Student: The starting design is a nanobody against an HMA domain-containing protein from Bacillota. How does it sit?

Target: MKKKYKIENLGCPSCASKMEDKIKKLDGVKDVNISFISQKMKLDLDDGVDIGYILEESSKIIKSIEYDAKLVY

Starting nanobody: EVQLVESGGGLVQPGGSLTLSCAASGFTIRDFIVAWYRQAPGKKRELVAYILTDGTAIYMKSVKGRFTISRDNAKNSVYLQMNSLRAEDTAVYYCAADSDDTTEMYWGQGTLVTVSS

The two are predicted to dock like this:
Amino acid sequence: MKKKYKIENLGCPSCASKMEDKIKKLDGVKDVNISFISQKMKLDLDDGVDIGYILEESSKIIKSIEYDAKLVY
Amino acid sequence: EVQLVESGGGLVQPGGSLTLSCAASGFTIRDFIVAWYRQAPGKKRELVAYILTDGTAIYMKSVKGRFTISRDNAKNSVYLQMNSLRAEDTAVYYCAADSDDTTEMYWGQGTLVTVSS
Repeated sequence: MKKKYKIENLGCPSCASKMEDKIKKLDGVKDVNISFISQKMKLDLDDGVDIGYILEESSKIIKSIEYDAKLVY
Repeated sequence: EVQLVESGGGLVQPGGSLTLSCAASGFTIRDFIVAWYRQAPGKKRELVAYILTDGTAIYMKSVKGRFTISRDNAKNSVYLQMNSLRAEDTAVYYCAADSDDTTEMYWGQGTLVTVSS
């Protein structure tokens, strides 16, 4: 199951890589790409996952690495 | 089927040059931003350079002035010219295509560049 979400104010290419590493460890996330260039998070998720939980945890991770960045969902 | 295929990697001496190619099939590269990433052993994958749909090229500081990215939409391909190569440029190089219209980034398999005496 593939989803995409905008990230506002993603200003740091190396931060995007750190965000990916942490978000990929969440249960039910098969893969994640955070593109500095397109300002998007693209997720590949297991079927039947709690998307709301994954997005809430992803939002916390993104904020913890780059304070001004905001996941939009 | 959507594919990106990198080619042109190899062993080169410091100060040498290589040209990497990224050929797309199953989609039209013209509508995509294309980026080169690299991953050295034991390190995180890092962005190297990217080229916008209008042909504007952007380079990370570590490669600016030494690398040139270009696109040839007629050949459905993107190229990375690497000059003045250094040992720290040793990595597997990946091309990636990204678009607002897709829910995923498309990745190639990677091509190994080794800069060694």

Tutor: Structures and outcomes here are all computed, not measured, and numbering is sequential along each chain. The binder's CDR3 loop lies against the target's lysine-rich strands, where its D98, D100 and E104 form salt bridges with target K42, K40 and K2, respectively. Binder I33 in CDR1 and Y50 in CDR2 rest against the target's helical I37, while framework K44 pairs with target D21. Each candidate is compared with the incumbent, the best design so far.

Student: In CDR3, T102 hydrogen-bonds to target K42 through both backbone and side chain. What does the replacement T102Q do?

Tutor: Predicted binding is weaker, and the candidate has no reliable placement. Glutamine may be too long to reproduce threonine's close fit against K42.

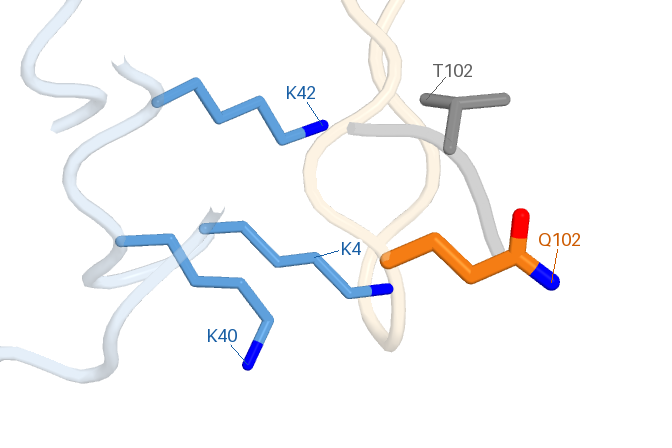
T102Q laid onto the earlier pose, with the old side chain gray, the new one orange, and target K4, K40 and K42 blue. Only one of the repeated predictions is pictured each time, with dashes for its possible hydrogen bonds; a bond that most other predictions lack is treated as absent in the text.

Student: Its neighbor T103 rests against target K2 and K4. What about T103F?

Tutor: Predicted affinity is higher, making this the incumbent. The pose shifts, and F103 lies against target D31, V32, N33, K42, L43 and D44. Binder I33, A35 and L47 gain contacts with target S38, I37 and F36, respectively. The binder gives up K44's salt bridge, T102's side-chain hydrogen bond and E104's packing against target K2. Covering the strands with a broad ring probably outweighs those losses.

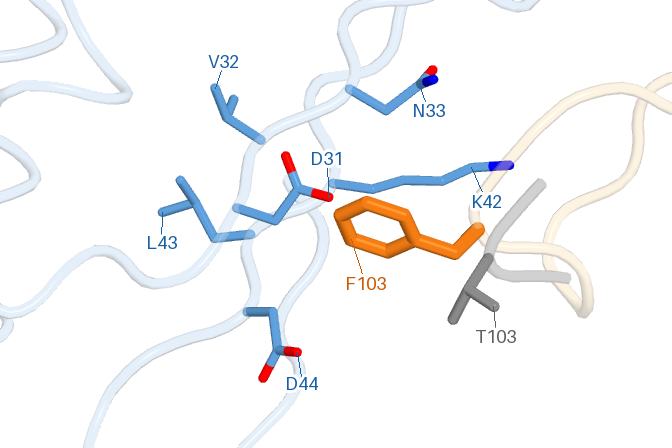
T103F, with the old binder laid onto the new pose, beside target D31, V32, N33, K42, L43 and D44.

Student: D100 in CDR3 now touches target K4 and K40, forming a salt bridge with the latter. How does D100Y fare?

Tutor: The modelled interaction gets much weaker, with no dependable binding arrangement. Tyrosine removes a negative charge and adds bulk beside these lysines, and either could be responsible.

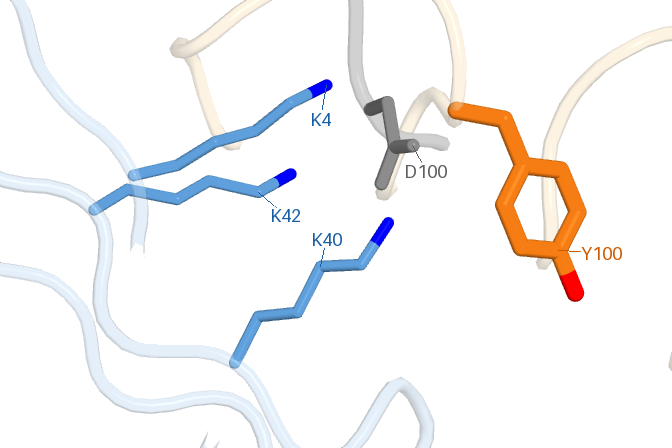
D100Y beside target K4, K40 and K42.

Student: A35 in CDR1 touches target I37. What happens with A35M?

Tutor: Predicted affinity is far lower, and where the binder sits becomes uncertain. Alanine probably fits a tight space against I37 that cannot take methionine, even though both are hydrophobic.

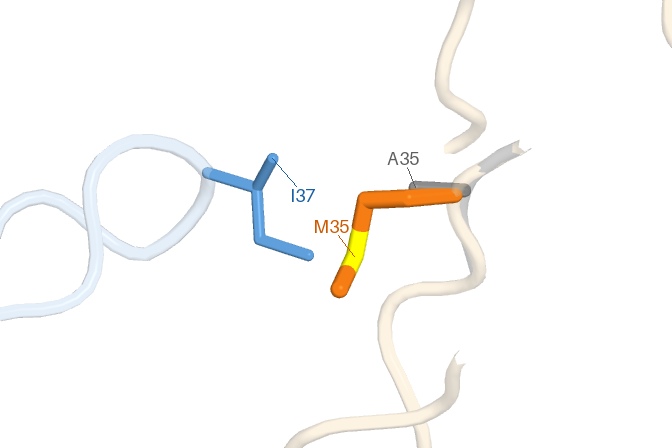
A35M laid onto the earlier pose, beside target I37.

Student: Binder T102 still has its backbone hydrogen bond to target K42. And T102D?

Tutor: This candidate's predicted binding is weaker. Aspartate keeps the backbone bond but gains no salt bridge to the lysine. The contacts don't explain the drop, though threonine's branched shape may support the loop better than aspartate or glutamine.

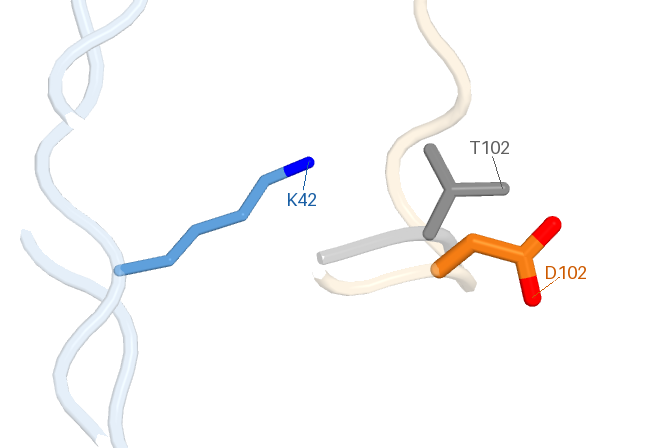
T102D beside target K42.

Student: S99 in CDR3 also makes a backbone hydrogen bond to target K42. What comes of S99G?

Tutor: The modelled interaction gets stronger, so S99G joins T103F in the incumbent. The backbone bond remains, and binder D101 gains a salt bridge to target K4, while binder D100 stops packing against target K40. Glycine allows backbone angles that other residues resist, which may let the loop settle more comfortably.

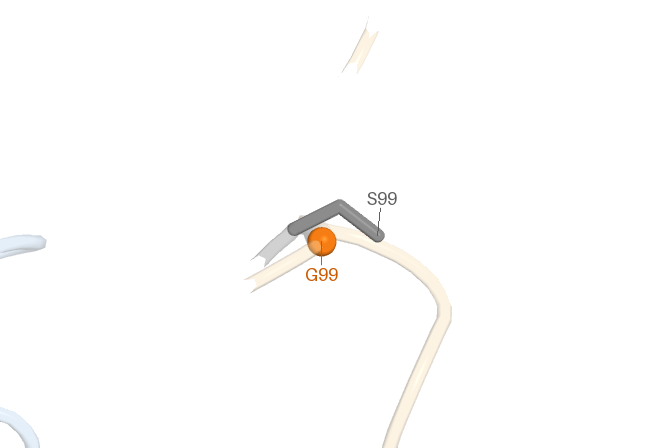
S99G, with no target residue close enough to be drawn.

Student: D98 in CDR3 hydrogen-bonds to target S35 and S38, touches I37 and pairs with K42. What does D98E change?

Tutor: Predicted binding is much weaker, although glutamate keeps those contacts. Further along the loop, binder D100 and D101 lose their bonds to target K4 and make new ones to target K40. The extra methylene seems to displace the loop, so preserving charge is not enough.

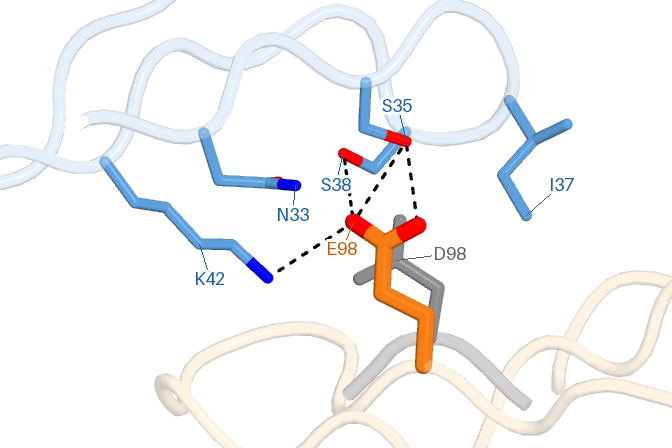
D98E among target N33, S35, I37, S38 and K42.

Student: Binder F103 now lies against target K2, D31, V32, N33, K42, L43 and D44. How about F103R?

Tutor: Far lower predicted affinity follows, with no well-defined pose. Arginine could in principle pair with the aspartates, but it probably packs less well than the ring and brings positive charge near the lysines.

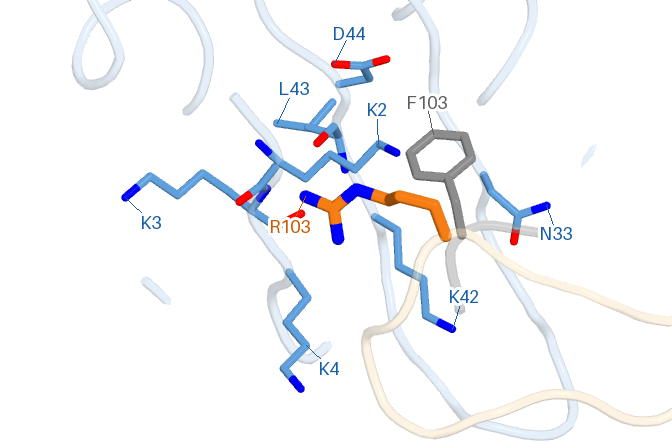
F103R laid onto the earlier pose, with target K2, K3, K4, N33, K42, L43 and D44.

Student: Y50 in CDR2 leans on target F36 and I37. What is the effect of Y50I?

Tutor: The modelled interaction gets weaker. Isoleucine keeps I37 but loses F36, and a new contact between binder M105 and target I37 does not compensate. Tyrosine's ring likely supplies the reach to cover both helical residues.

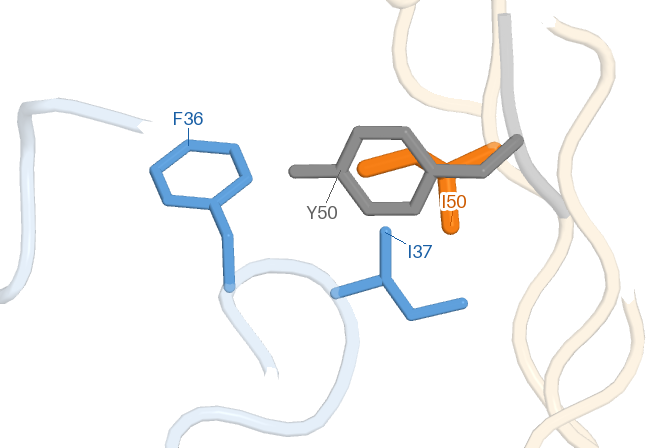
Y50I beside target F36 and I37.

Student: L52, also in CDR2, only grazes target I37. What about L52Q?

Tutor: Predicted affinity is essentially unchanged, and the incumbent stays. Glutamine makes no lasting target contact, and binder D101 loses its salt bridge to target K4. Position 52 appears peripheral.

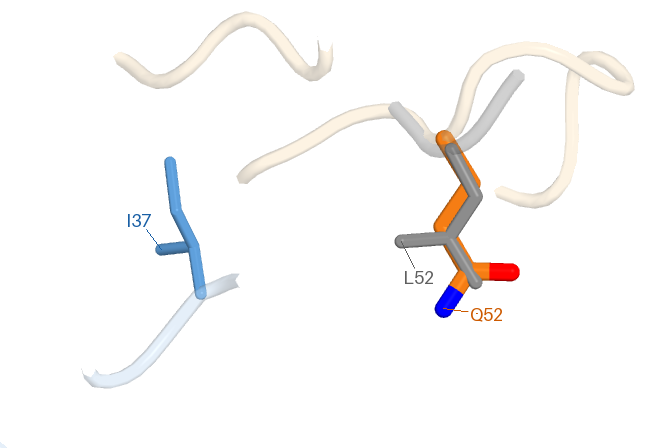
L52Q beside target I37.

Student: In the incumbent, D101 of CDR3 has that salt bridge to target K4. How does D101Q compare?

Tutor: Predicted binding is about the same, so D101 is retained. Glutamine finds no steady partner, which suggests that the bridge contributes little. An exposed ion pair often barely repays the cost of displacing water from its charges.

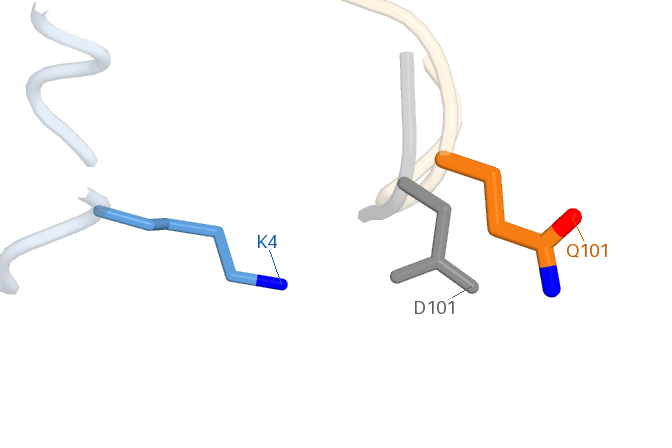
D101Q beside target K4.

Student: Back at binder F103, spread across the target's strands, what does F103S do?

Tutor: It makes predicted binding much weaker, and no trustworthy pose emerges. Small, polar serine presumably leaves bare most of the surface that the ring covers.

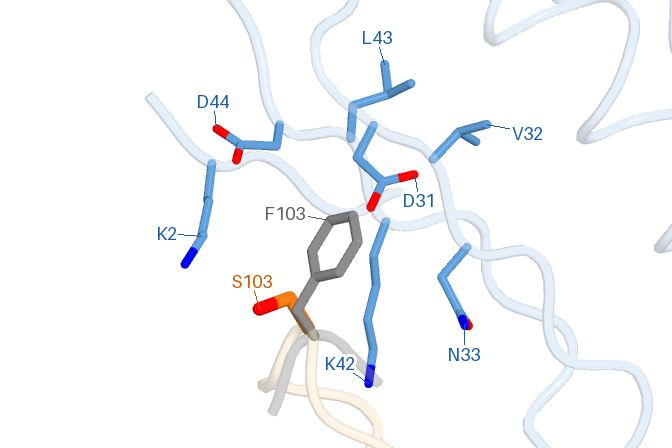
F103S laid onto the earlier pose, with target K2, D31, V32, N33, K42, L43 and D44.

Student: E104 in CDR3 now sits near target D31, which is also negative. What happens with E104Y?

Tutor: Predicted affinity is higher, and the replacement is carried forward. Tyrosine both hydrogen-bonds to D31 and rests against it. Relief of charge repulsion and the new contacts may each help, but this candidate cannot separate them.

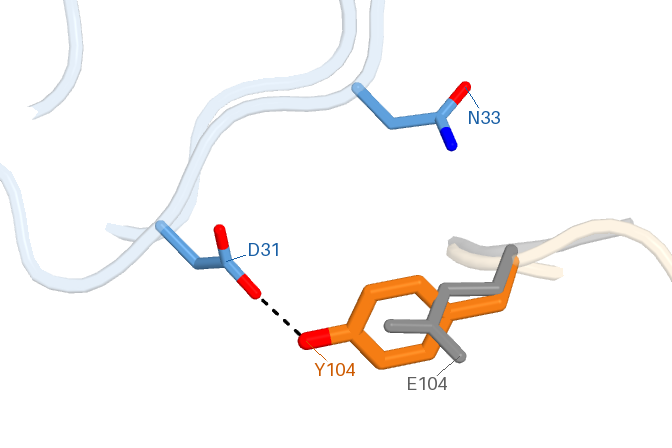
E104Y beside target D31 and N33.

Student: The patch under binder F103 includes target K2 and K42. How does F103E do there?

Tutor: The modelled interaction gets far weaker, leaving the binder's placement unresolved. The patch also holds target D31 and D44, so glutamate may meet repulsion as well as losing the ring's packing.

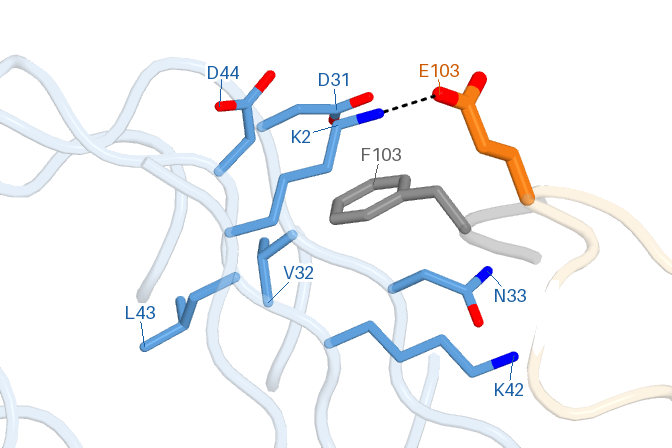
F103E among target K2, D31, V32, N33, K42, L43 and D44.

Student: Binder Y50 still spans target F36 and I37. And Y50L?

Tutor: Here predicted affinity is lower. Like isoleucine, leucine reaches only I37, and binder L47 also loses contact with target P13. Both replacements suggest that hydrophobicity without the ring's reach is insufficient.

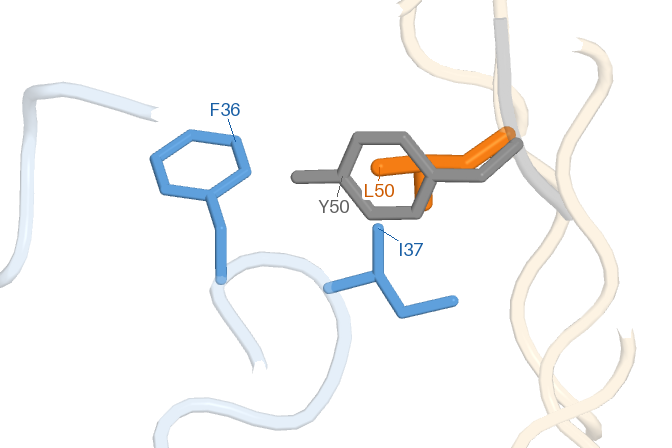
Y50L beside target F36 and I37.

Student: Binder G99 holds target K42 through a backbone hydrogen bond. What follows from G99D?

Tutor: Predicted binding becomes much weaker. That bond survives, and binder F103 gains a backbone hydrogen bond to target N33, but binder D100 loses a salt bridge to target K4. Since glycine outperforms both serine and aspartate, a side chain here probably hinders the loop's preferred shape.

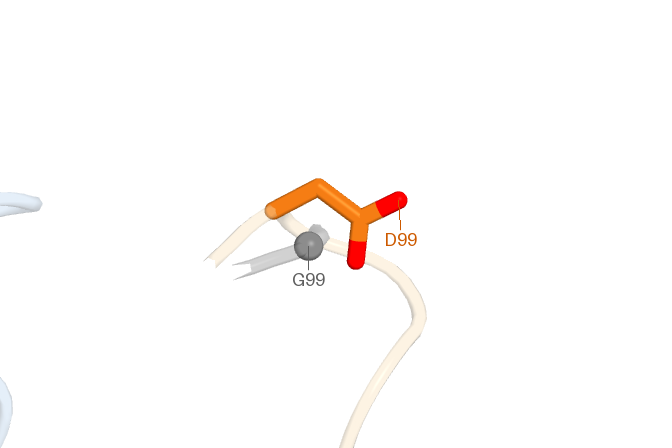
G99D, with no target residue near enough to be drawn.

Student: F103T would put the original threonine in place of the binder's ring on the strands. What is the result?

Tutor: Predicted affinity is far lower, and the candidate cannot be placed with confidence. Threonine, like serine, is probably too small to cover the patch, and having G99 and Y104 does not make up for it.

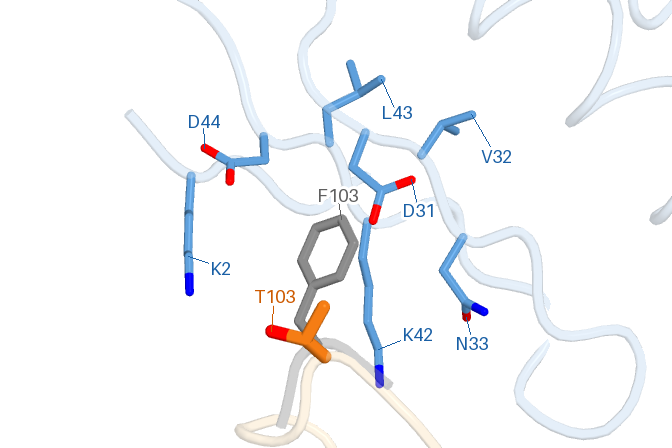
F103T laid onto the earlier pose, with target K2, D31, V32, N33, K42, L43 and D44.

Student: Which design is best overall?

Tutor: The incumbent carrying S99G, T103F and E104Y, all in CDR3. Its predicted binding is far stronger than the starting design's, and its interface is modelled with confidence.

Final nanobody: EVQLVESGGGLVQPGGSLTLSCAASGFTIRDFIVAWYRQAPGKKRELVAYILTDGTAIYMKSVKGRFTISRDNAKNSVYLQMNSLRAEDTAVYYCAADGDDTFYMYWGQGTLVTVSS

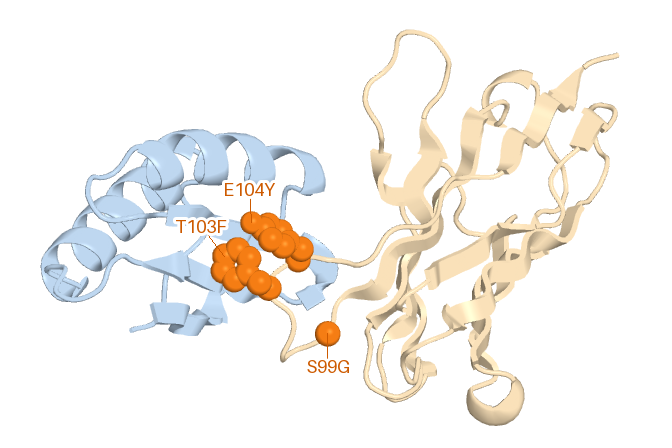
The whole final complex, with the target pale blue, the binder pale orange and the replacements S99G, T103F and E104Y as orange spheres.

Student: So what does this target want from a binder?

Tutor: Along the target's strands, the predictions favor a broad, uncharged ring at binder position 103, where phenylalanine far outperforms the small polar and charged alternatives tried. Beside it, they prefer tyrosine to glutamate at 104, facing target D31. They also favor short acidic side chains at 98, for target S35, S38 and K42, and at 100, for target K4 and K40. Glycine at 99 and threonine at 102 seem to suit the loop as its backbone bonds to target K42.

Around the target's helical F36 and I37, the modelled interface rests on binder I33, A35, L47 and Y50, with a preference for a small residue at 35 and an aromatic one at 50. Binder positions 52 and 101 each tolerate glutamine. The predictions argue against adding bulk at 35 or 99, lengthening the acid at 98, trading the one at 100 for tyrosine, or giving up the ring at 50 or 103.